# An antibody Fv against a DUF3846 domain

A phenylalanine juts from a helix of this target, a DUF3846 domain-containing protein from Bacillota. The starting antibody meets it with tyrosines from VL, while VH lies across the neighbouring strands. All structures and outcomes here come from computational prediction, and none has been tested in the laboratory.

Target sequence, possibly one domain of the protein: MKCLLIRPGQQPEEAVISDDLQSIQRFLGGPVEAIPFSLDWAAILSNANGPFHEEAEPNRVHKGEMIYGPFLVVGAARTRYKSLNAEQMERYKDMFRLDGDGE

Starting antibody: VH: QVQLVQSGAEVKKPGASVKVSCKASGYDFIDHRISWVRQAPGQGLEWMGWINAFLGLTSYNQKLQGRVTMTTDTSTSTAYMELRSLRSDDTAVYYCARGLSGSRNTLDYWGQGTLVTVSS VL: DIVMTQSPDSLAVSLGERATINCKSSQSLYSKPSKIIYLTWYQQKPGQPPKLLIYWDDKRASGVPDRFSGSGSGTDFTLTISSLQAEDVAVYYCQSGYSITITFGQGTKLEIK

Here is the predicted structure of the unmutated complex.
């Protein structure tokens, strides 16, 4: 599935990953947490153990909460992951764009 | 005001299953985890697991792995906990509780509890 | 799993006196990246669900009286009630939120002497 990958200190990057939970867990390095964009049928997928890894790096703040380590933005509908469409991809790139060096 | 209202008490026989519901109101249901915690008579609290209300991502207590299933229905803002293969030591009050925004393992609002009695 | 051990199992304190409840974790609950101590205290009165008192070691939840305070280091934690009132009779639980799992202490029963 086509998604957006956001690494600490880096600009958002388009990626293609498998849509199964085990592949997403392996990619994020731990159990998965989801933060919804419910009006847009999308979600942030992050490492649920993010702040508990001693090497965890602060990435972005979303809804007042710091996200640690790399995270994904995927299309999401109830129990399914899906590709972002082109409009979503550009919207989330703009949302998570850094204004110079990493925030 | 945040409110969690649980289904009524149940009496079950060993080997049966029970499904407890937890209807949420007063907040955006998909923004918070729901944890399930049980308390046997005269005993302490035992965490059973949590569910992410949006995508149904779960984490279960390993001691209950394989017997417990947690689900949500976002259209009704309701969480469910099903415990299978019931034993007499599953007799407890079962609570649902909401995770605090920004500290998801902090349980800021609790349901009233559902007594499940397992007897032969 | 993180094991949470409370002491004492029960205590009796006179009205207006200080009550102290201790909790010890089998590993540190301090997160270096967040600088948060993931320790929570709950109060449970007879016939009621637990009620959140304190989270992140020392943060009082909304509506919790000033007489309740939390403190601790990464593995040793204390709940203090500075001036005990009759309504404070309850069982008190500490809880670890350090990881994707939750574990509770065994509880401490507080009574009026």
């Amino acid at each position: 599935m086509k998604c957006l990958l956001i690494r600490p200190g880096q600009q958002p990057e388009e990626a293609v990953i498998s849509d199964d939970l085990q592949s997403i867990q392996r990619f994020l390095g731990g159990p998965v947490e989801a933060i919804p964009f419910s009006l847009d049928w999308a979600a942030i997928l992050s490492n649920a153990n993010g702040p508990f890894h001693e090497e965890a790096e602060p990435n972005r703040v979303h809804k007042g909460e710091m996200i640690y380590g790399p995270f994904l933005v995927v299309g999401a509908a109830r129990t399914r992951y899906k590709s972002l469409n082109a409009e979503q991809m550009e919207r989330y790139k703009d949302m998570f764009r850094l204004d110079g060096d990493g925030e | 005001q945040v409110q969690l209202v649980q289904s009524g008490a149940e009496v079950k026989k060993p080997g049966a299953s029970v499904k407890v519901s937890c209807k949420a109101s007063g907040y955006d249901f998909i923004d918070h985890r729901i944890s399930w915690v049980r308390q046997a008579p005269g005993q302490g609290l035992e965490w059973m697991g949590w569910i992410n209300a949006f995508l149904g991502l779960t984490s279960y207590n390993q001691k209950l792995q394989g017997r417990v299933t947690m689900t949500t229905d976002t259209s009704t803002s309701t969480a469910y906990m099903e415990l299978r293969s019931l034993r007499s030591d599953d007799t407890a009050v079962y609570y649902c509780a909401r995770g605090l925004s920004g500290s998801r393992n902090t349980l800021d609002y609790w349901g009233q509890g559902t007594l499940v009695t397992v007897s032969s | 799993d993180i094991v949470m051990t409370q002491s004492p199992d029960s205590l009796a304190v006179s009205l207006g006196e200080r009550a102290t409840i201790n909790c010890k974790s089998s590993q540190s609950l301090y997160s270096k990246p967040s600088k948060i101590i993931y320790l929570t205290w709950y109060q449970q009165k007879p016939g009621q669900p637990p009620k959140l008192l304190i989270y992140w070691d020392d943060k009082r939840a909304s509506g919790v009286p000033d007489r309740f305070s939390g403190s601790g280091s990464g593995t040793d934690f204390t709940l203090t009630i500075s001036s005990l009132q009759a309504e404070d009779v309850a069982v008190y639980y500490c809880q670890s939120g350090y990881s994707i799992t939750i574990t509770f202490g065994q509880g401490t029963k507080l009574e009026i002497k």

Numbering is sequential along each chain. Antibody residues are marked VH or VL, and unmarked residues belong to the target. Each mutant is made from and compared with the template, the best design so far.

## The contacts at E33 and Y68

What follows from VH N52L + VH R104H + VL P33L? VH N52 hydrogen-bonds to E33 and the A34 backbone, and VH R104 forms salt bridges with E33 and E65. VL P33 rests on A56 and Y68, with a backbone hydrogen bond to Y68.

Predicted binding is greatly reduced, and the model cannot place the antibody reliably. Leucine has no polar side chain and histidine is shorter than arginine and mostly neutral, so E33 probably loses partners, though no single mutation can be blamed.

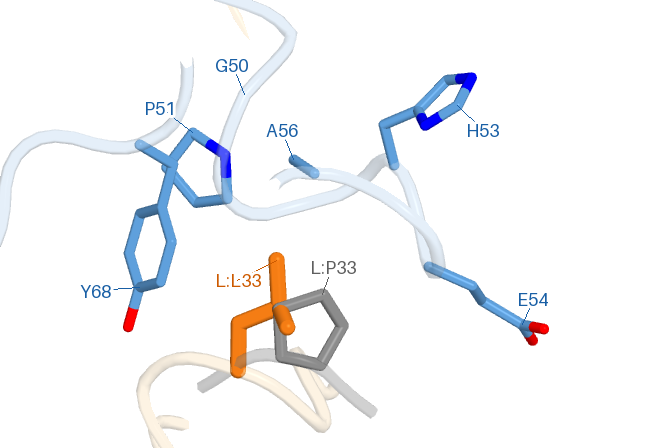
VL P33L near P51, E54, A56 and Y68, with the old side chain gray, the new one orange and target residues blue. Only one of the repeated predictions is pictured each time, with dashes for its possible hydrogen bonds; the text goes by what most predictions agree on, which may be fewer bonds.

## Around the F52 helix

How does VL S99M fare, at a CDR-L3 serine that only grazes N49 and F52?

Predicted binding is essentially unchanged, so the template stays. The methionine settles against both residues, but VL Y98 loses its hydrogen bond to the F52 backbone. The gain and loss may cancel.

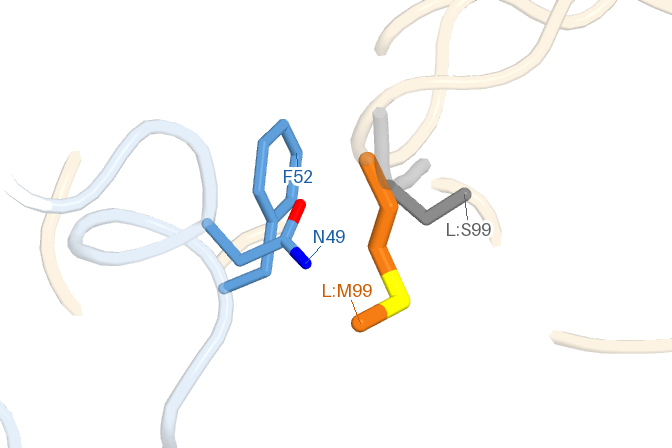
VL S99M beside N49 and F52.

What about VL Y38H + VL S99P, which changes that serine along with a tyrosine lying against F52?

The pair sharply reduces predicted binding and leaves no dependable pose. Histidine offers F52 a smaller, more polar ring, and proline restricts the loop backbone. Either could be responsible.

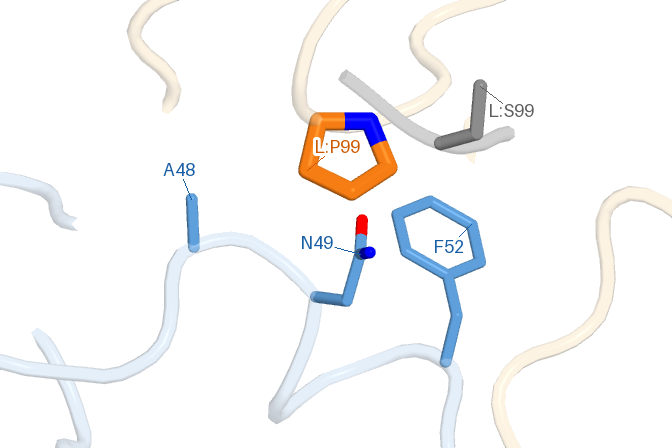
VL S99P near A48, N49 and F52.

Where does VH R33N + VH F54W + VL I100V lead? VH R33 pairs with the charge of E33, and VH F54 sits on P36, A43 and A76. VL I100 touches P31 and A48 while its backbone hydrogen-bonds to N49.

Predicted binding is much reduced, with no credible complex to inspect. Asparagine cannot keep the salt bridge, tryptophan needs more room and valine has less reach, so there are several plausible causes.

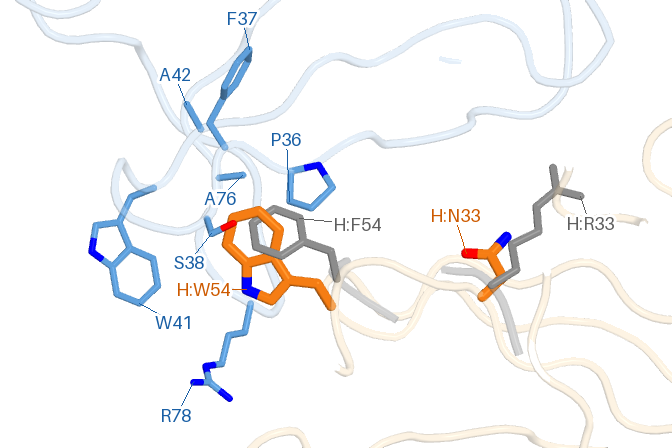
VH F54W and VH R33N, with target residues including P36, S38, W41, A42 and A76.

What is the effect of VL Y38L + VL S99T, again replacing the tyrosine against F52 and the serine that brushes N49 and F52?

Here too predicted binding is heavily reduced and the pose is uncertain. Both mutants lacking VL Y38 fare badly, which suggests that F52 favors this large ring, but both also alter VL S99.

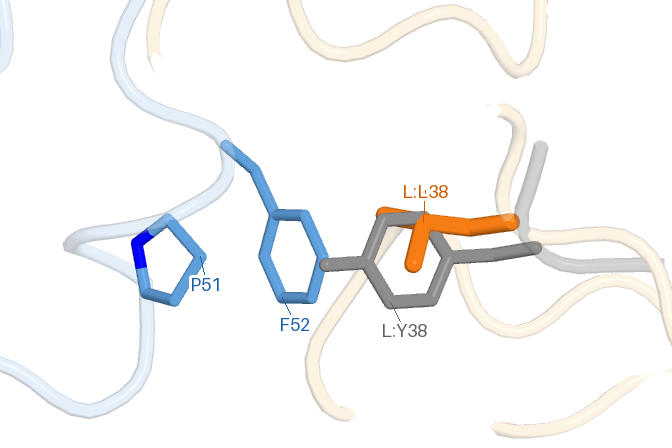
VL Y38L beside P51 and F52.

What happens with VH G102Q + VL Y98F? VH G102 hardly reaches E65, while VL Y98 leans on F52 and hydrogen-bonds to its backbone.

Predicted binding is improved, and this mutant becomes the template. VH Q102 hydrogen-bonds to the K63 backbone, and VL F98 keeps the ring contact with F52 without the hydroxyl. Elsewhere, VL K32 gains a salt bridge with E54, and VH L55 reaches T79. The new polar contacts may outweigh the lost bond, though neither mutation is tested alone.

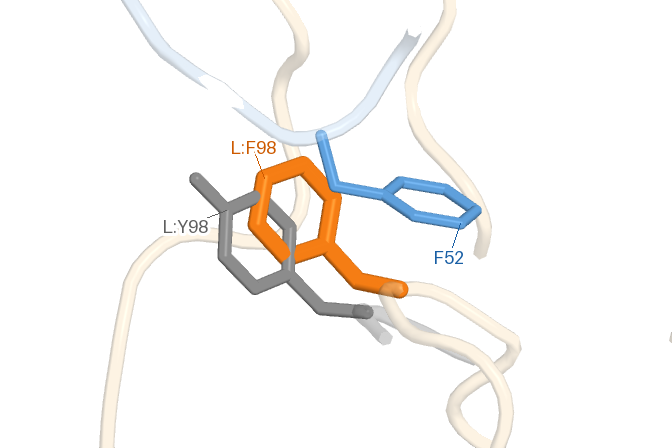
VL Y98F next to F52.

How does the model treat VL S34F + VL F98I + VL S99Y? VL S34 skims Y68, VL F98 lies on F52, and VL S99 lightly touches N49 and F52.

The result is a large reduction in predicted binding, without a trustworthy pose. Taking a ring away from F52 may cost packing, while rings in place of small serines may crowd the loops.

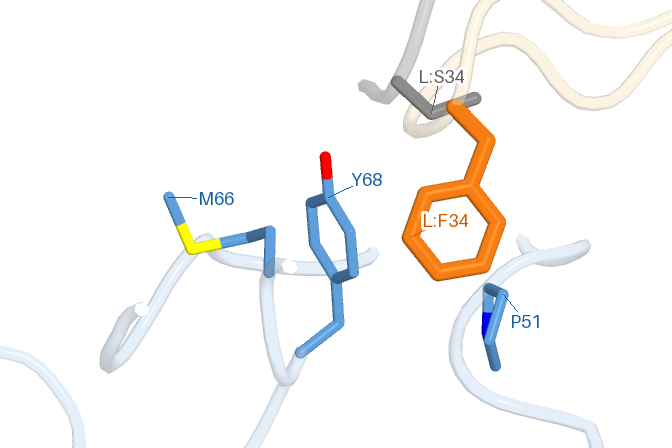
VL S34F near P51, M66 and Y68.

## The strand face under VH

What comes of VH I30T + VH L55P + VH R104Y? VH I30 covers P36 and S38, VH L55 contacts A34, T79 and Y81, and VH R104 bridges E33 and E65.

Predicted binding is reduced. VH T30 hydrogen-bonds to S38 but leaves P36, VH P55 loses T79, and VH Y104 touches E33 but forms neither salt bridge. VH N52 also loses its bond to E33, and VH F54 shifts from A43 toward S38 and W41. Poorer pairing of the glutamates is a likely cost, which a salt bridge gained between VH D31 and K63 does not offset.

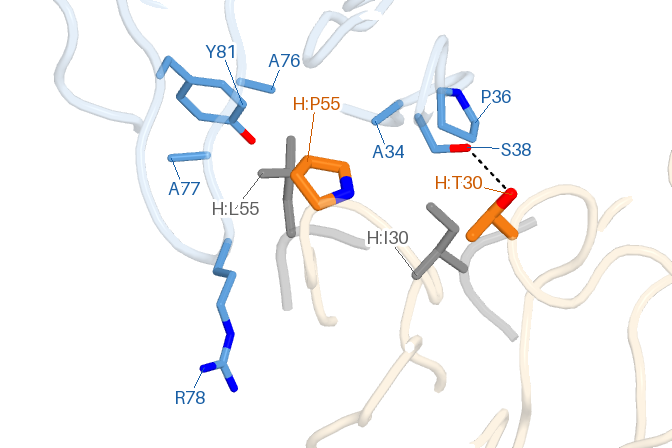
VH L55P and VH I30T near A34, P36, S38, A76 and Y81.

What does VH D31T do? This aspartate pairs with K63 in the starting design, but in the current template it merely brushes P36.

It makes no real difference to predicted binding and is not kept. The threonine only grazes P36 and S38, so the position seems to contribute little here.

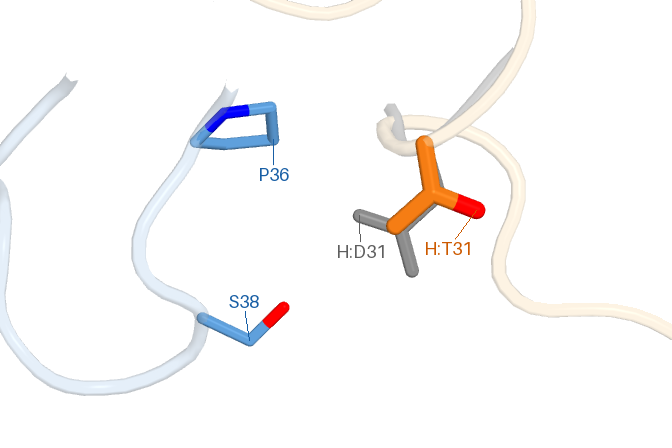
VH D31T near P36 and S38.

And VH L57M, at a CDR-H2 leucine resting on L21, V32, E33 and A34?

This mutation reduces predicted binding, even though VH D31 regains K63. The methionine keeps the contacts along the strand but trades L21 for Y81. Branched leucine probably fills this spot better than a slender, flexible chain.

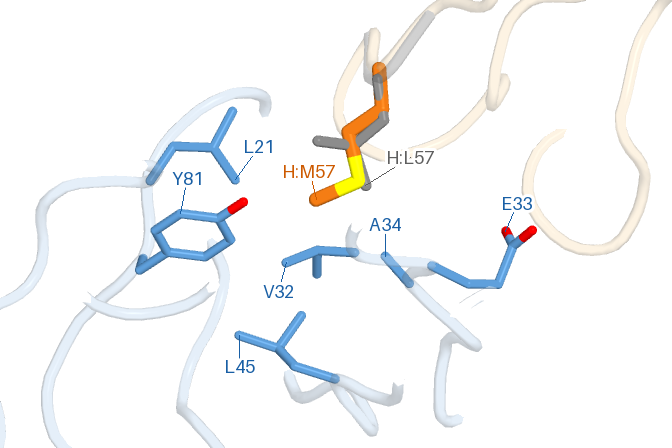
VH L57M among L21, V32, E33, A34 and Y81.

## The CDR3 loops and nearby positions

How does VL S99G compare, removing the side chain that just touches N49 and F52?

Predicted binding improves, and the glycine joins the template. It touches the same residues just as lightly, so contacts do not explain the gain. Since the larger methionine is tolerated here on the starting design, backbone freedom seems a likelier reason than relief of crowding.

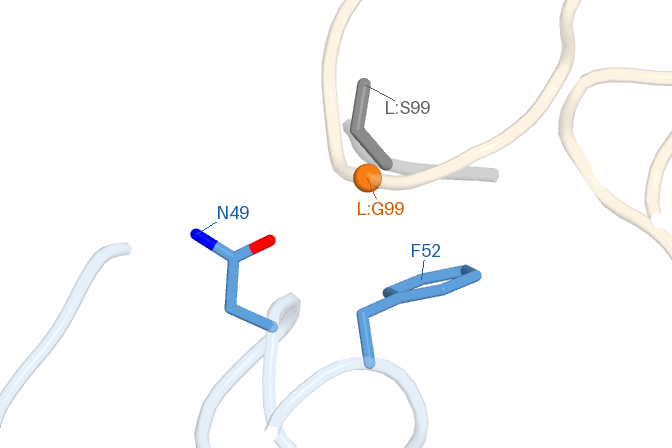
VL S99G beside N49 and F52.

What follows from VH T106S, at a CDR-H3 residue with no lasting target contact?

Predicted binding is reduced. The serine makes no steady contact either, but its neighbours change. VH S103 gains a hydrogen bond to E65, while VH Q102 loses the K63 backbone and VH R104 loses E33. The threonine's methyl group may help hold the loop in shape.

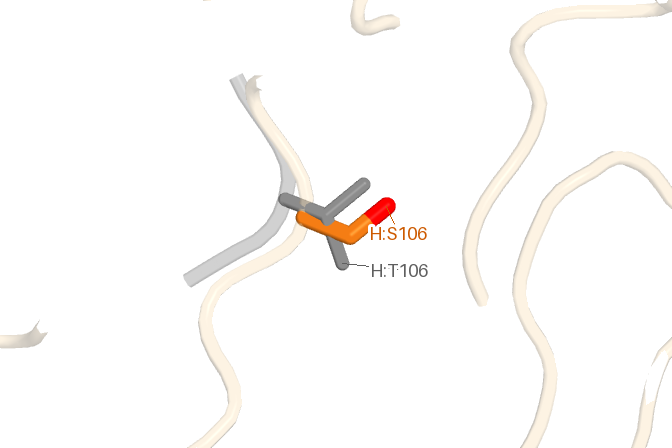
VH T106S, with no target residue near enough to be drawn.

What about VH L57W + VL G97P + VL G99L? The leucine sits on L21 and the strand from V32 to A34. Both glycines graze F52, and VL G99 also grazes N49.

Predicted binding drops steeply, and no convincing pose emerges. Tryptophan may be too large for the leucine's place, and replacing both glycines could deny CDR-L3 the shape it needs.

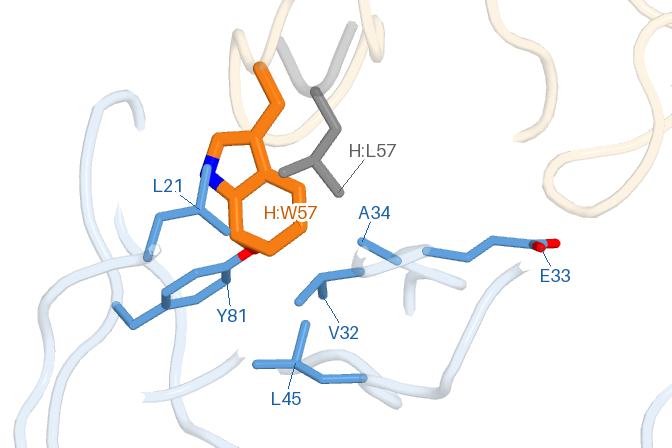
VH L57W near L21, V32, E33, A34, L45 and Y81.

What is the effect of VL S34T, at the CDR-L1 serine that skims Y68?

Predicted binding stays about the same, and the template keeps its serine. The threonine fits against P51 and Y68, but this small addition of buried surface apparently counts for little.

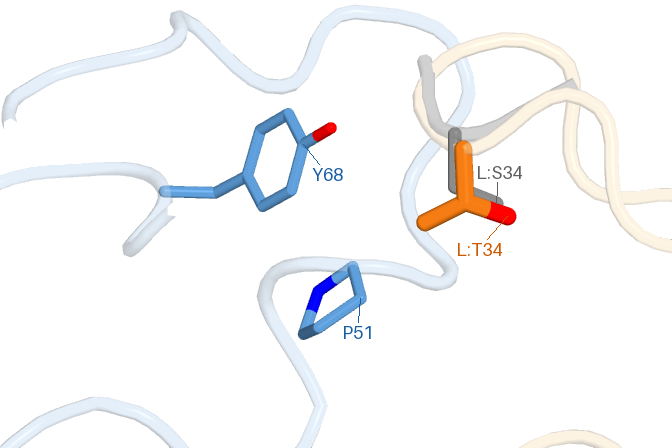
VL S34T beside P51 and Y68.

## The patch around A76 and Y81

How does VH F54W + VH L55Y fare? VH F54 lies on P36, A43 and A76, and VH L55 on A34, T79 and Y81.

Predicted binding is greatly reduced, although the contacts spread. VH W54 adds A34 and Y81, while VH Y55 leaves A34, lies along T79, R80 and Y81, and hydrogen-bonds to the T79 backbone. VH D31 pairs with K63 again. These contacts do not explain the loss, but the two enlarged rings may compete for space.

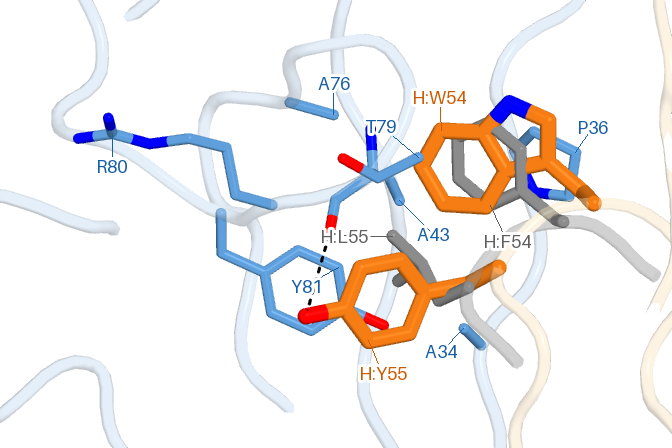
VH F54W and VH L55Y near A34, P36, A43, A76, T79, R80 and Y81.

What happens with VH A53P + VH L55F + VL S34T? VH A53 has no stable target contact, VH L55 touches A34, T79 and Y81, and VL S34 barely reaches Y68.

Predicted binding is improved, and all three mutations enter the template. VH F55 keeps the leucine's contacts and extends to A43, L45, V74, A76 and R80, while VH F54 adds A42. VH P53 stays off the target, and VL T34 meets P51 and Y68. Because VL S34T alone changes little, the gain probably comes from CDR-H2. The ring may fill a hydrophobic hollow and the proline may steady the loop, but their shares cannot be separated.

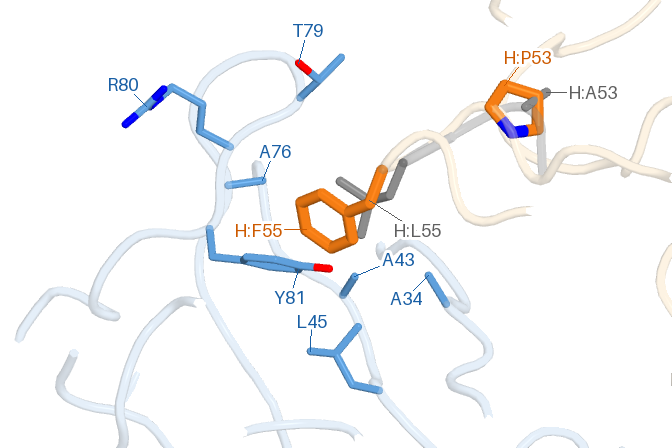
VH L55F and VH A53P near A34, A43, L45, A76, T79, R80 and Y81.

## What the target wants

The best design carries VH A53P + VH L55F + VH G102Q + VL S34T + VL Y98F + VL S99G. Its predicted binding is greatly improved over the start, and its interface is modelled with confidence.

Its sequence: VH: QVQLVQSGAEVKKPGASVKVSCKASGYDFIDHRISWVRQAPGQGLEWMGWINPFFGLTSYNQKLQGRVTMTTDTSTSTAYMELRSLRSDDTAVYYCARGLSQSRNTLDYWGQGTLVTVSS VL: DIVMTQSPDSLAVSLGERATINCKSSQSLYSKPTKIIYLTWYQQKPGQPPKLLIYWDDKRASGVPDRFSGSGSGTDFTLTISSLQAEDVAVYYCQSGFGITITFGQGTKLEIK

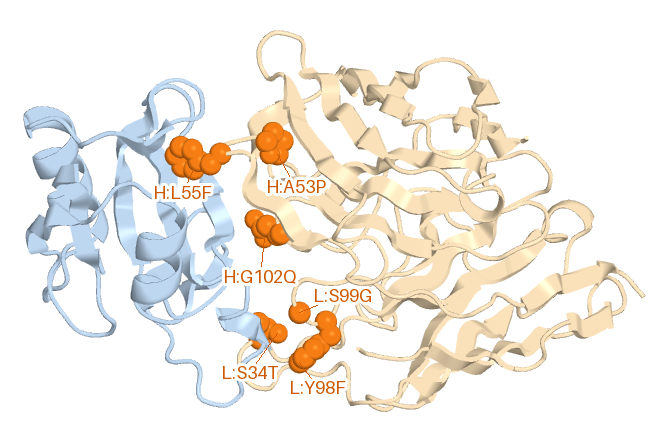
The final complex, with the target pale blue, the antibody pale orange and the side chains that differ from the start as orange spheres.

On the strand face, the predictions favor nonpolar side chains that fit closely. VH F54 covers P36 and A76, VH F55 reaches L45 and V74 with VH P53 nearby in the loop, and VH L57 meets L21 and V32. The acidic residues call for charged and polar partners: VH R33, VH N52 and VH R104 at E33, VH R104 also at E65, and VL K32 at E54. VH Q102 adds a bond to the K63 backbone.

Around F52, the predictions favor aromatic rings at VL Y38 and VL F98, with flexible VL G99 alongside. VL P33 and VL I100 hold the flanks at Y68 and P31.

They argue against methionine at VH 57 and serine at VH 106, each tested alone. Evidence from combined mutations also cautions against tryptophan at VH 54, taking rings away from F52 and stripping E33 of its partners. Extra contacts alone do not ensure better predicted binding, and residues that hardly touch the target can still matter.